Student: The target is an envelope glycoprotein from Clostridium, possibly a single domain: MNGRYLINLIESYCNKNGNDINKVYEKLGTYYQDSYGTNIVMEMEEKGQHDIVHYLENKGQGFIDRYVALFNQYKNELK

The starting nanobody is: EVQLVESGGRLVRTGGSLRLSCAASGFTSNTLYVGWFRQAPGKEREVVAAIFVSGGDTWHADFVKGRFTISRDNAKNTVYLQMNSLKPEDTAVYYCAARVLGGGTRLERYWGQGTQVTVSS

Modelled complex:
Amino acid sequence: MNGRYLINLIESYCNKNGNDINKVYEKLGTYYQDSYGTNIVMEMEEKGQHDIVHYLENKGQGFIDRYVALFNQYKNELK
Amino acid sequence: EVQLVESGGRLVRTGGSLRLSCAASGFTSNTLYVGWFRQAPGKEREVVAAIFVSGGDTWHADFVKGRFTISRDNAKNTVYLQMNSLKPEDTAVYYCAARVLGGGTRLERYWGQGTQVTVSS
């Protein structure tokens, strides 16, 4: 599973439910931080990166799988 | 457009405290966070703390945890950085920044002009 797949999941969810995608990125970041100790947006800032899909793809499949799992577990709370 | 104006930087002694303010306006639905960066002479700009606009969640870099606290007053459209237990290595220009999700997945960044913080021995 790649970063494009994760982003497509998030965008499709937001389009169907009328969610603010920035709120979804914020809450997923918080859920990840609670579980693993890092926030992907802020990790990108620390590393000088600017594109979420590119950054996720460079992190590798294990990181993407974690976010997909969190998204699927908490998606009703991301509204 | 996003507009960011910092204030509050000054000279303080080691162990002292200081609160920085960022008057922030022009936010859109695409604004992800407002935060603080700093740049010491001869060094690269580094992220210090952020507050996310939608839910108000906060983040602090490890090198400032327990000493600095970011907060926001929505009524005044102002983001604050409370800085306690200041050390000489905290000497830097502090920049308020906004992160905006541009088209697709790219994050764009807007900067204030900066405010100088100097921590003396």
């Amino acid at each position: 599973m790649n970063g494009r797949y994760l982003i497509n999941l998030i965008e499709s969810y937001c389009n169907k439910n009328g969610n603010d995608i920035n709120k979804v990125y914020e809450k997923l970041g918080t859920y990840y931080q609670d579980s693993y100790g890092t926030n992907i947006v802020m990790e990108m800032e620390e590393k000088g990166q600017h594109d979420i899909v590119h950054y996720l793809e460079n992190k590798g499949q294990g990181f993407i799988d974690r976010y997909v799992a969190l998204f699927n577990q908490y998606k009703n709370e991301l509204k | 457009e996003v507009q960011l104006v910092e204030s509050g930087g000054r000279l303080v002694r080691t162990g002292g405290s200081l609160r920085l303010s960022c008057a922030a306006s022009g936010f859109t639905s695409n604004t992800l966070y407002v935060g603080w960066f700093r740049q010491a002479p001869g060094k690269e700009r580094e992220v210090v703390a952020a507050i996310f606009v939608s839910g108000g969640d906060t983040w602090h870099a490890d090198f400032v945890k327990g000493r600095f606290t970011i907060s926001r007053d929505n009524a005044k459209n102002t983001v604050y950085l409370q800085m306690n237990s200041l050390k000489p290595e905290d000497t830097a220009v502090y920049y308020c920044a906004a992160r905006v999700l541009g088209g697709g997945t790219r994050l764009e960044r807007y900067w204030g002009q900066g405010t100088q913080v100097t921590v003396s021995s």

Where do they meet?

Tutor: The nanobody covers a largely helical site, including the target's hydrophobic Val41 and Met42 and acidic Glu26 and Glu45, while CDR3 pairs with the backbone of target His50 and Ile52. All structures and effects here come from computational prediction, not measurement. Numbering is sequential along each chain, not an antibody scheme, and residues are the binder's unless assigned to the target.

Student: What does Phe52Lys do in CDR2?

Tutor: Predicted affinity is much higher, making this the running best. Phenylalanine lies against target Glu26, Val41 and Met42, whereas lysine hydrogen-bonds to target Thr30, and CDR1's contacts rearrange. A flexible, positive side chain plausibly suits this polar, acidic edge.

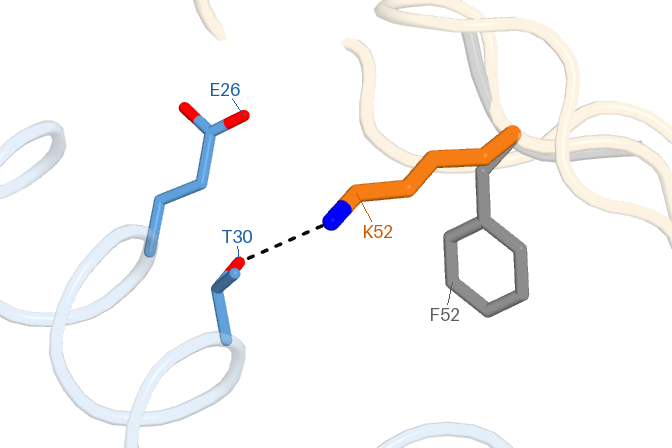
Phe52Lys near target Glu26 and Thr30, the old binder overlaid on the new pose, with the old side chain gray, the new orange and target residues blue. Throughout, dashed lines are the polar contacts of just the one model drawn; only those that persist from model to model count as bonds in the text.

Student: And Gly104Val in CDR3?

Tutor: That is expected to be a much weaker binder. Glycine's backbone hydrogen bond to target Asn22 disappears, and valine only grazes that area. The loop may need glycine's conformational freedom.

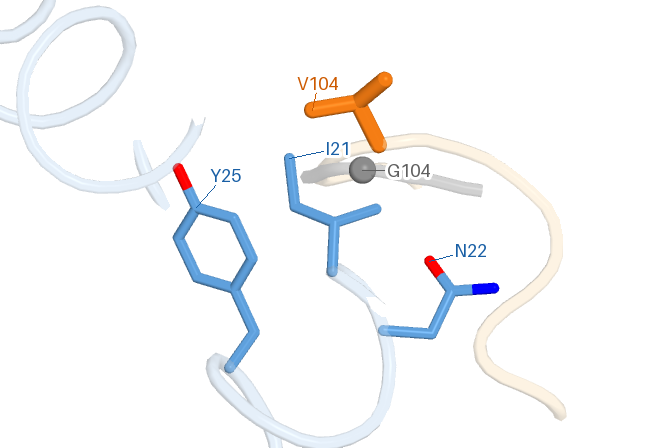
Gly104Val beside target Ile21, Asn22 and Tyr25.

Student: What about Thr31Ile + Arg99Val?

Tutor: Predicted affinity is about unchanged, so the pair is not kept. CDR1 position 31 makes no steady contact either way. In CDR3, Val99 still touches target Glu45 but loses arginine's salt bridge to it and hydrogen bonds to target Gln49 and His50. Arg109 takes over those hydrogen bonds, perhaps compensating.

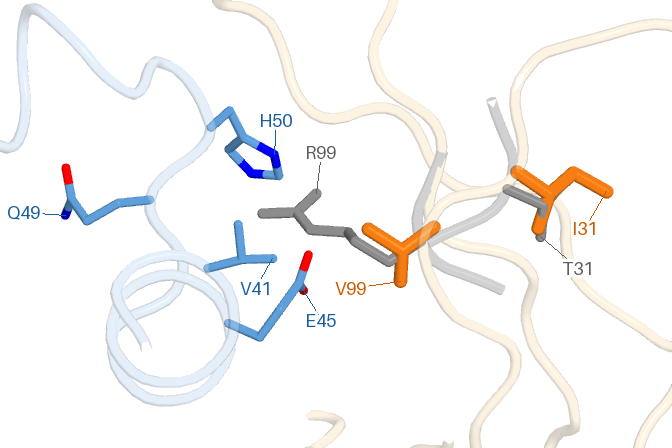
Thr31Ile + Arg99Val with target Val41, Glu45, Gln49 and His50.

Student: How does Leu107Asp fare in CDR3?

Tutor: Its predicted affinity is far lower. The backbone bond to target His50 survives, but leucine's hydrophobic contacts with target Val41, Met44 and Ile52 go. Aspartate also brings negative charge near target Glu45, probably adding repulsion.

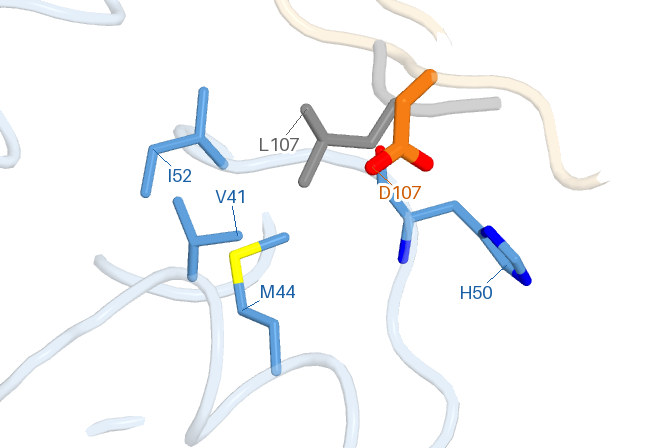
Leu107Asp among target Val41, Met44, His50 and Ile52.

Student: And Leu32Thr in CDR1?

Tutor: A much weaker binder is expected. Leucine spans target Glu26 and Val41, while the shorter threonine hardly reaches the glutamate, which suggests that reach matters.

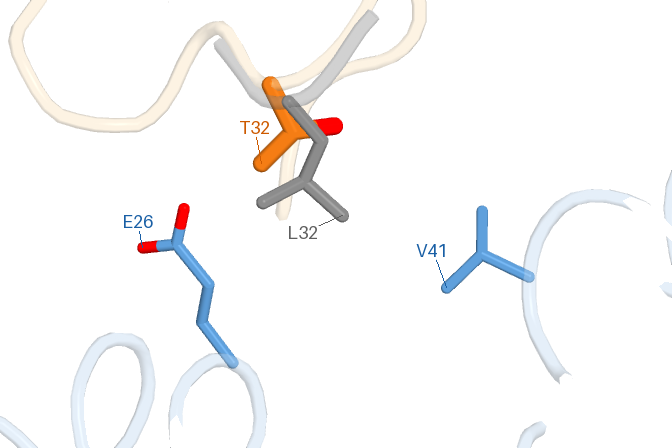
Leu32Thr with target Glu26 and Val41.

Student: What happens with Val100Pro in CDR3?

Tutor: Predicted affinity falls sharply, and the nanobody cannot be placed reliably. Val100 has no steady target contact, so contacts don't explain this; proline may distort the loop.

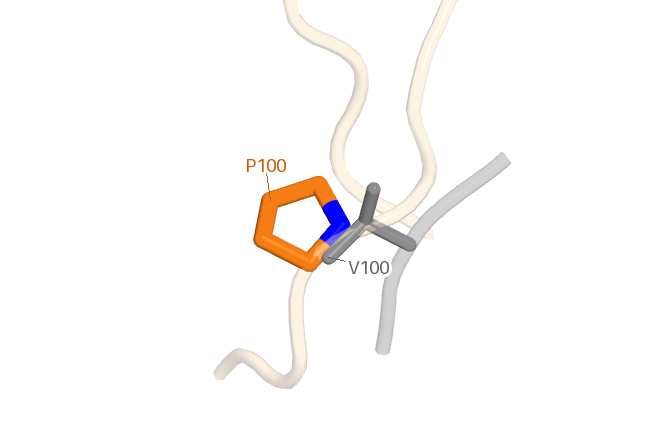
Val100Pro, with no target residue close enough to draw.

Student: And Lys52Phe + Val100Pro?

Tutor: This too is expected to bind far more weakly, with an uncertain pose. It removes the lysine that bonds to target Thr30, and each substitution is already unfavorable alone.

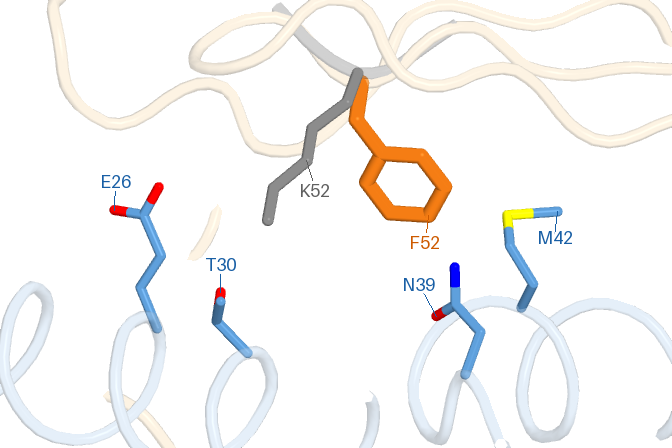
Lys52Phe overlaid on the earlier design's pose, with target Glu26, Thr30, Asn39 and Met42.

Student: What does Arg99Val do alone?

Tutor: It is expected to be a stronger binder and becomes the running best. Valine keeps contact with target Glu45 without arginine's polar bonds, while Arg109 settles against that glutamate and hydrogen-bonds to target His50. Perhaps one arginine suits this spot better than two. Thr31Ile apparently offsets the gain in the earlier pair, for reasons the contacts don't show.

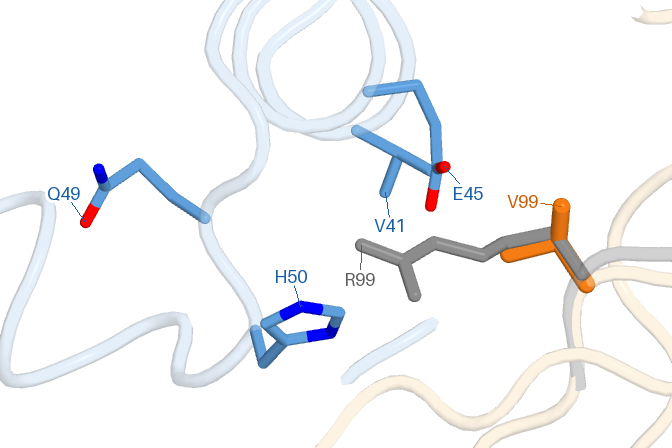
Arg99Val with target Val41, Glu45, Qln49 and His50.

Student: How about Leu101Tyr + Arg109Ser, both in CDR3?

Tutor: Predicted affinity is lower. Tyrosine adds contact with target Tyr25 and a hydrogen bond to the backbone of target Glu26. Serine hydrogen-bonds to target Glu45 but gives up the salt bridge and the bond to target His50. Neither substitution can be singled out.

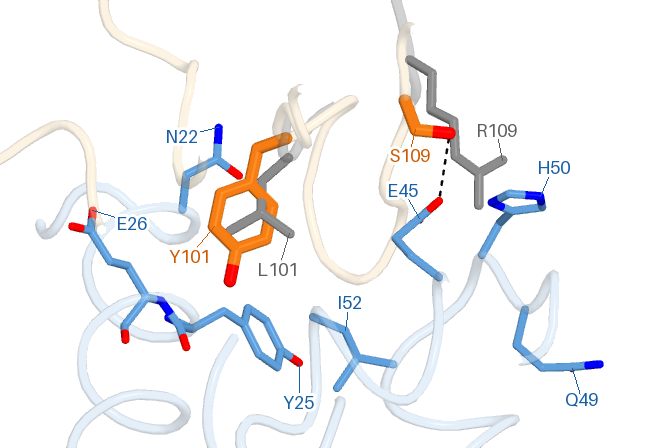
Leu101Tyr + Arg109Ser with target residues including Tyr25, Glu26, Glu45 and His50.

Student: And Tyr33Arg + Gly104Ile?

Tutor: Expected binding is much weaker, and no dependable pose emerges. In the running best, CDR1's Tyr33 hydrogen-bonds to target Asn39 and covers target Val41 and Met42. Arginine may suit that hydrophobic patch poorly, and isoleucine may hinder the loop at 104, as valine seems to.

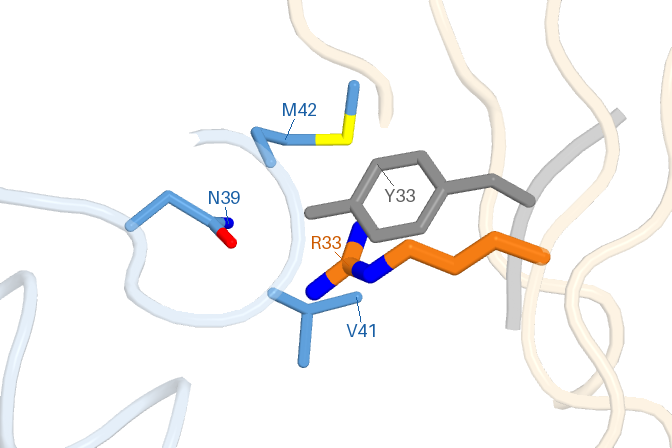
Tyr33Arg with target Asn39, Val41 and Met42.

Student: What of Asn30His + Thr105Lys?

Tutor: Predicted affinity stays level, and the running best stands. In CDR1, histidine keeps asparagine's contacts with target Asn22. In CDR3, lysine trades a hydrogen bond to target Asp51 for a salt bridge and reaches target Ile7, without net benefit for the pair.

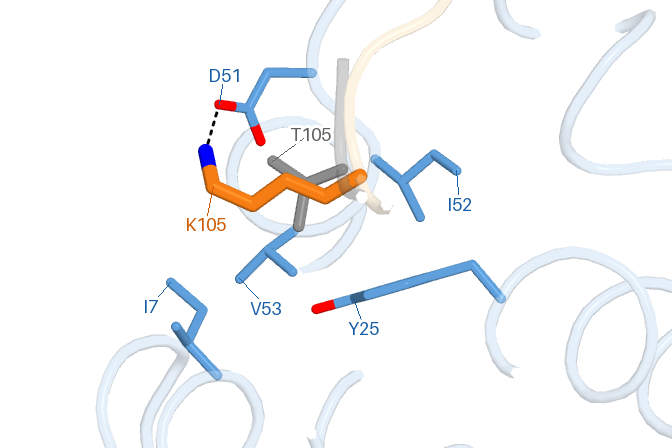
Thr105Lys with target Ile7, Tyr25, Asp51, Ile52 and Val53.

Student: And Arg109Thr?

Tutor: It is expected to be a weaker binder. Threonine touches and hydrogen-bonds to target Glu45, but loses the salt bridge and the bond to target His50. Contacts shift elsewhere too, with Leu32 leaving target Val41 and Trp59 leaving target Met42.

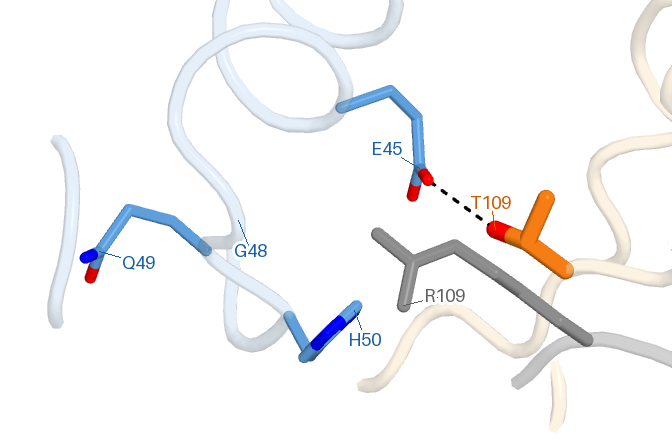
Arg109Thr with target Glu45, Gly48, Gln49 and His50.

Student: How does Arg109Asn compare?

Tutor: Its predicted affinity roughly matches the running best, which stays. Asparagine only hydrogen-bonds to target Glu45, so the salt bridge seems dispensable. Unlike threonine, it leaves the other contacts undisturbed, which may explain the difference.

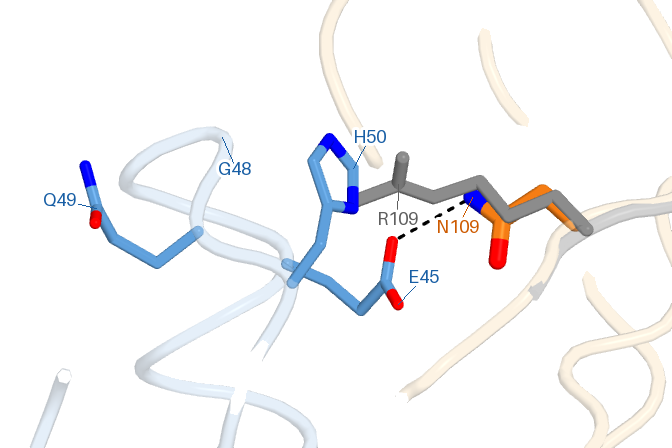
Arg109Asn with target Glu45, Gly48, Gln49 and His50.

Student: What about Lys52Asn?

Tutor: Predicted affinity is much lower. Asparagine rests against target Glu26 without bonding to target Thr30, and CDR1's contacts shift. Polarity alone seems insufficient without lysine's length or charge.

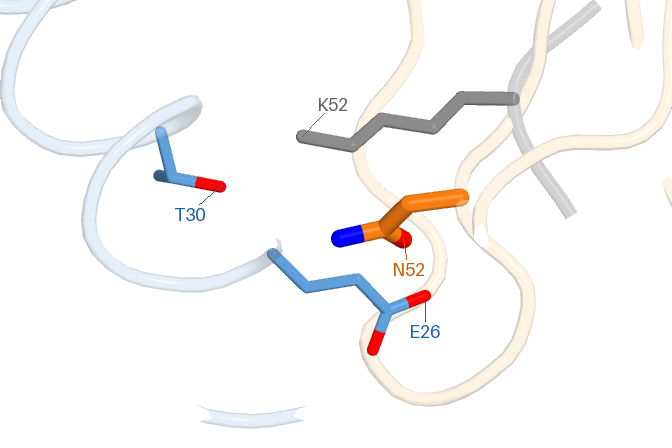
Lys52Asn with target Glu26 and Thr30.

Student: And Lys52Phe + Arg106Lys?

Tutor: A far weaker binder is predicted. Phenylalanine exchanges the bond to target Thr30 for contact with target Glu26 and Met42. In CDR3, Lys106 leans on target Asp51, which arginine only brushes. The earlier comparisons make position 52 the likelier cause.

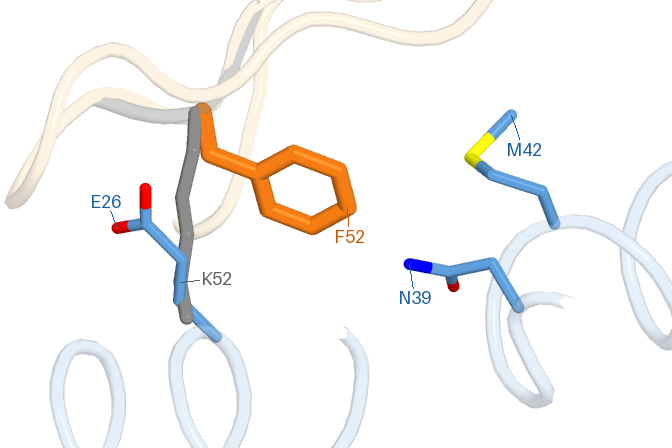
Lys52Phe with target Glu26, Asn39 and Met42, the old binder overlaid on the new pose.

Student: What does Leu32Asp do?

Tutor: It lowers predicted affinity. Leucine's packing against target Glu26 and Val41 gives way to a negative charge beside that glutamate. Lys52 also switches from target Thr30 to a salt bridge with target Glu26, apparently without making up the loss.

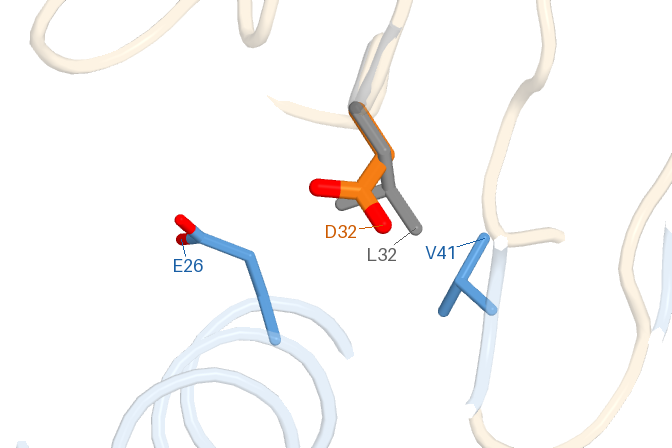
Leu32Asp with target Glu26 and Val41.

Student: And Gly102Thr + Thr105Arg in CDR3?

Tutor: Predicted affinity is higher, and this becomes the running best. Thr102 brushes target Asn22, where glycine has no steady contact. Arg105 keeps the backbone bond to target Ile52, reaches target Ile7 and forms a salt bridge with target Asp51. Lys105 makes the same contacts in a design that gains nothing, so they don't fully explain this, and the credit belongs to the pair.

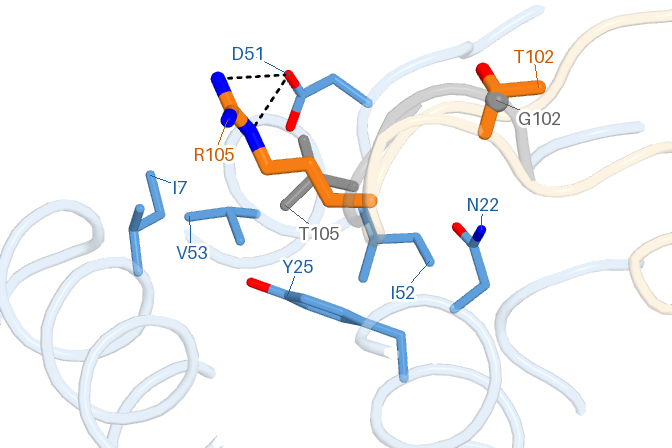
Gly102Thr + Thr105Arg with target residues including Ile7, Asn22, Asp51 and Ile52.

Student: Which design is best overall?

Tutor: That one, carrying Phe52Lys + Arg99Val + Gly102Thr + Thr105Arg. Its modelled interface is confident, and its predicted affinity is far above the start's: EVQLVESGGRLVRTGGSLRLSCAASGFTSNTLYVGWFRQAPGKEREVVAAIKVSGGDTWHADFVKGRFTISRDNAKNTVYLQMNSLKPEDTAVYYCAAVVLTGGRRLERYWGQGTQVTVSS

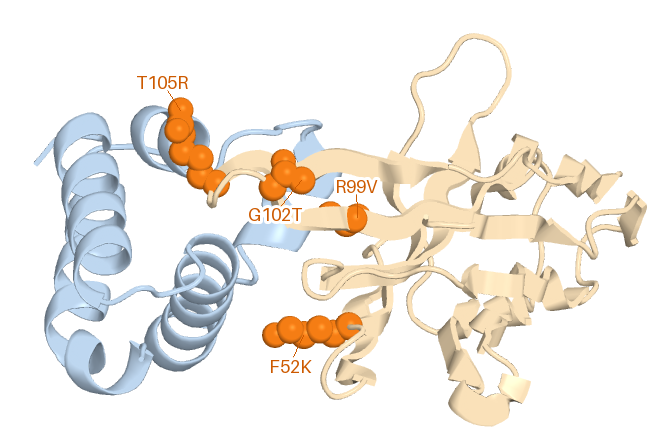
The final complex, target pale blue and binder pale orange, with side chains that differ from the start as orange spheres.

Student: What does this target want from a binder?

Tutor: The predictions favor lysine at 52, reaching target Thr30, and leucines at 32 and 107 around target Val41, with Tyr33 covering the same hydrophobic patch. Near target Glu45, they prefer valine to arginine at 99, and arginine or asparagine to threonine at 109. They also favor Thr102 together with Arg105, in a CDR3 that pairs with the target's backbone and keeps Gly104. They argue against proline at 100, branched side chains at 104, and aspartates facing target Glu26 or Glu45.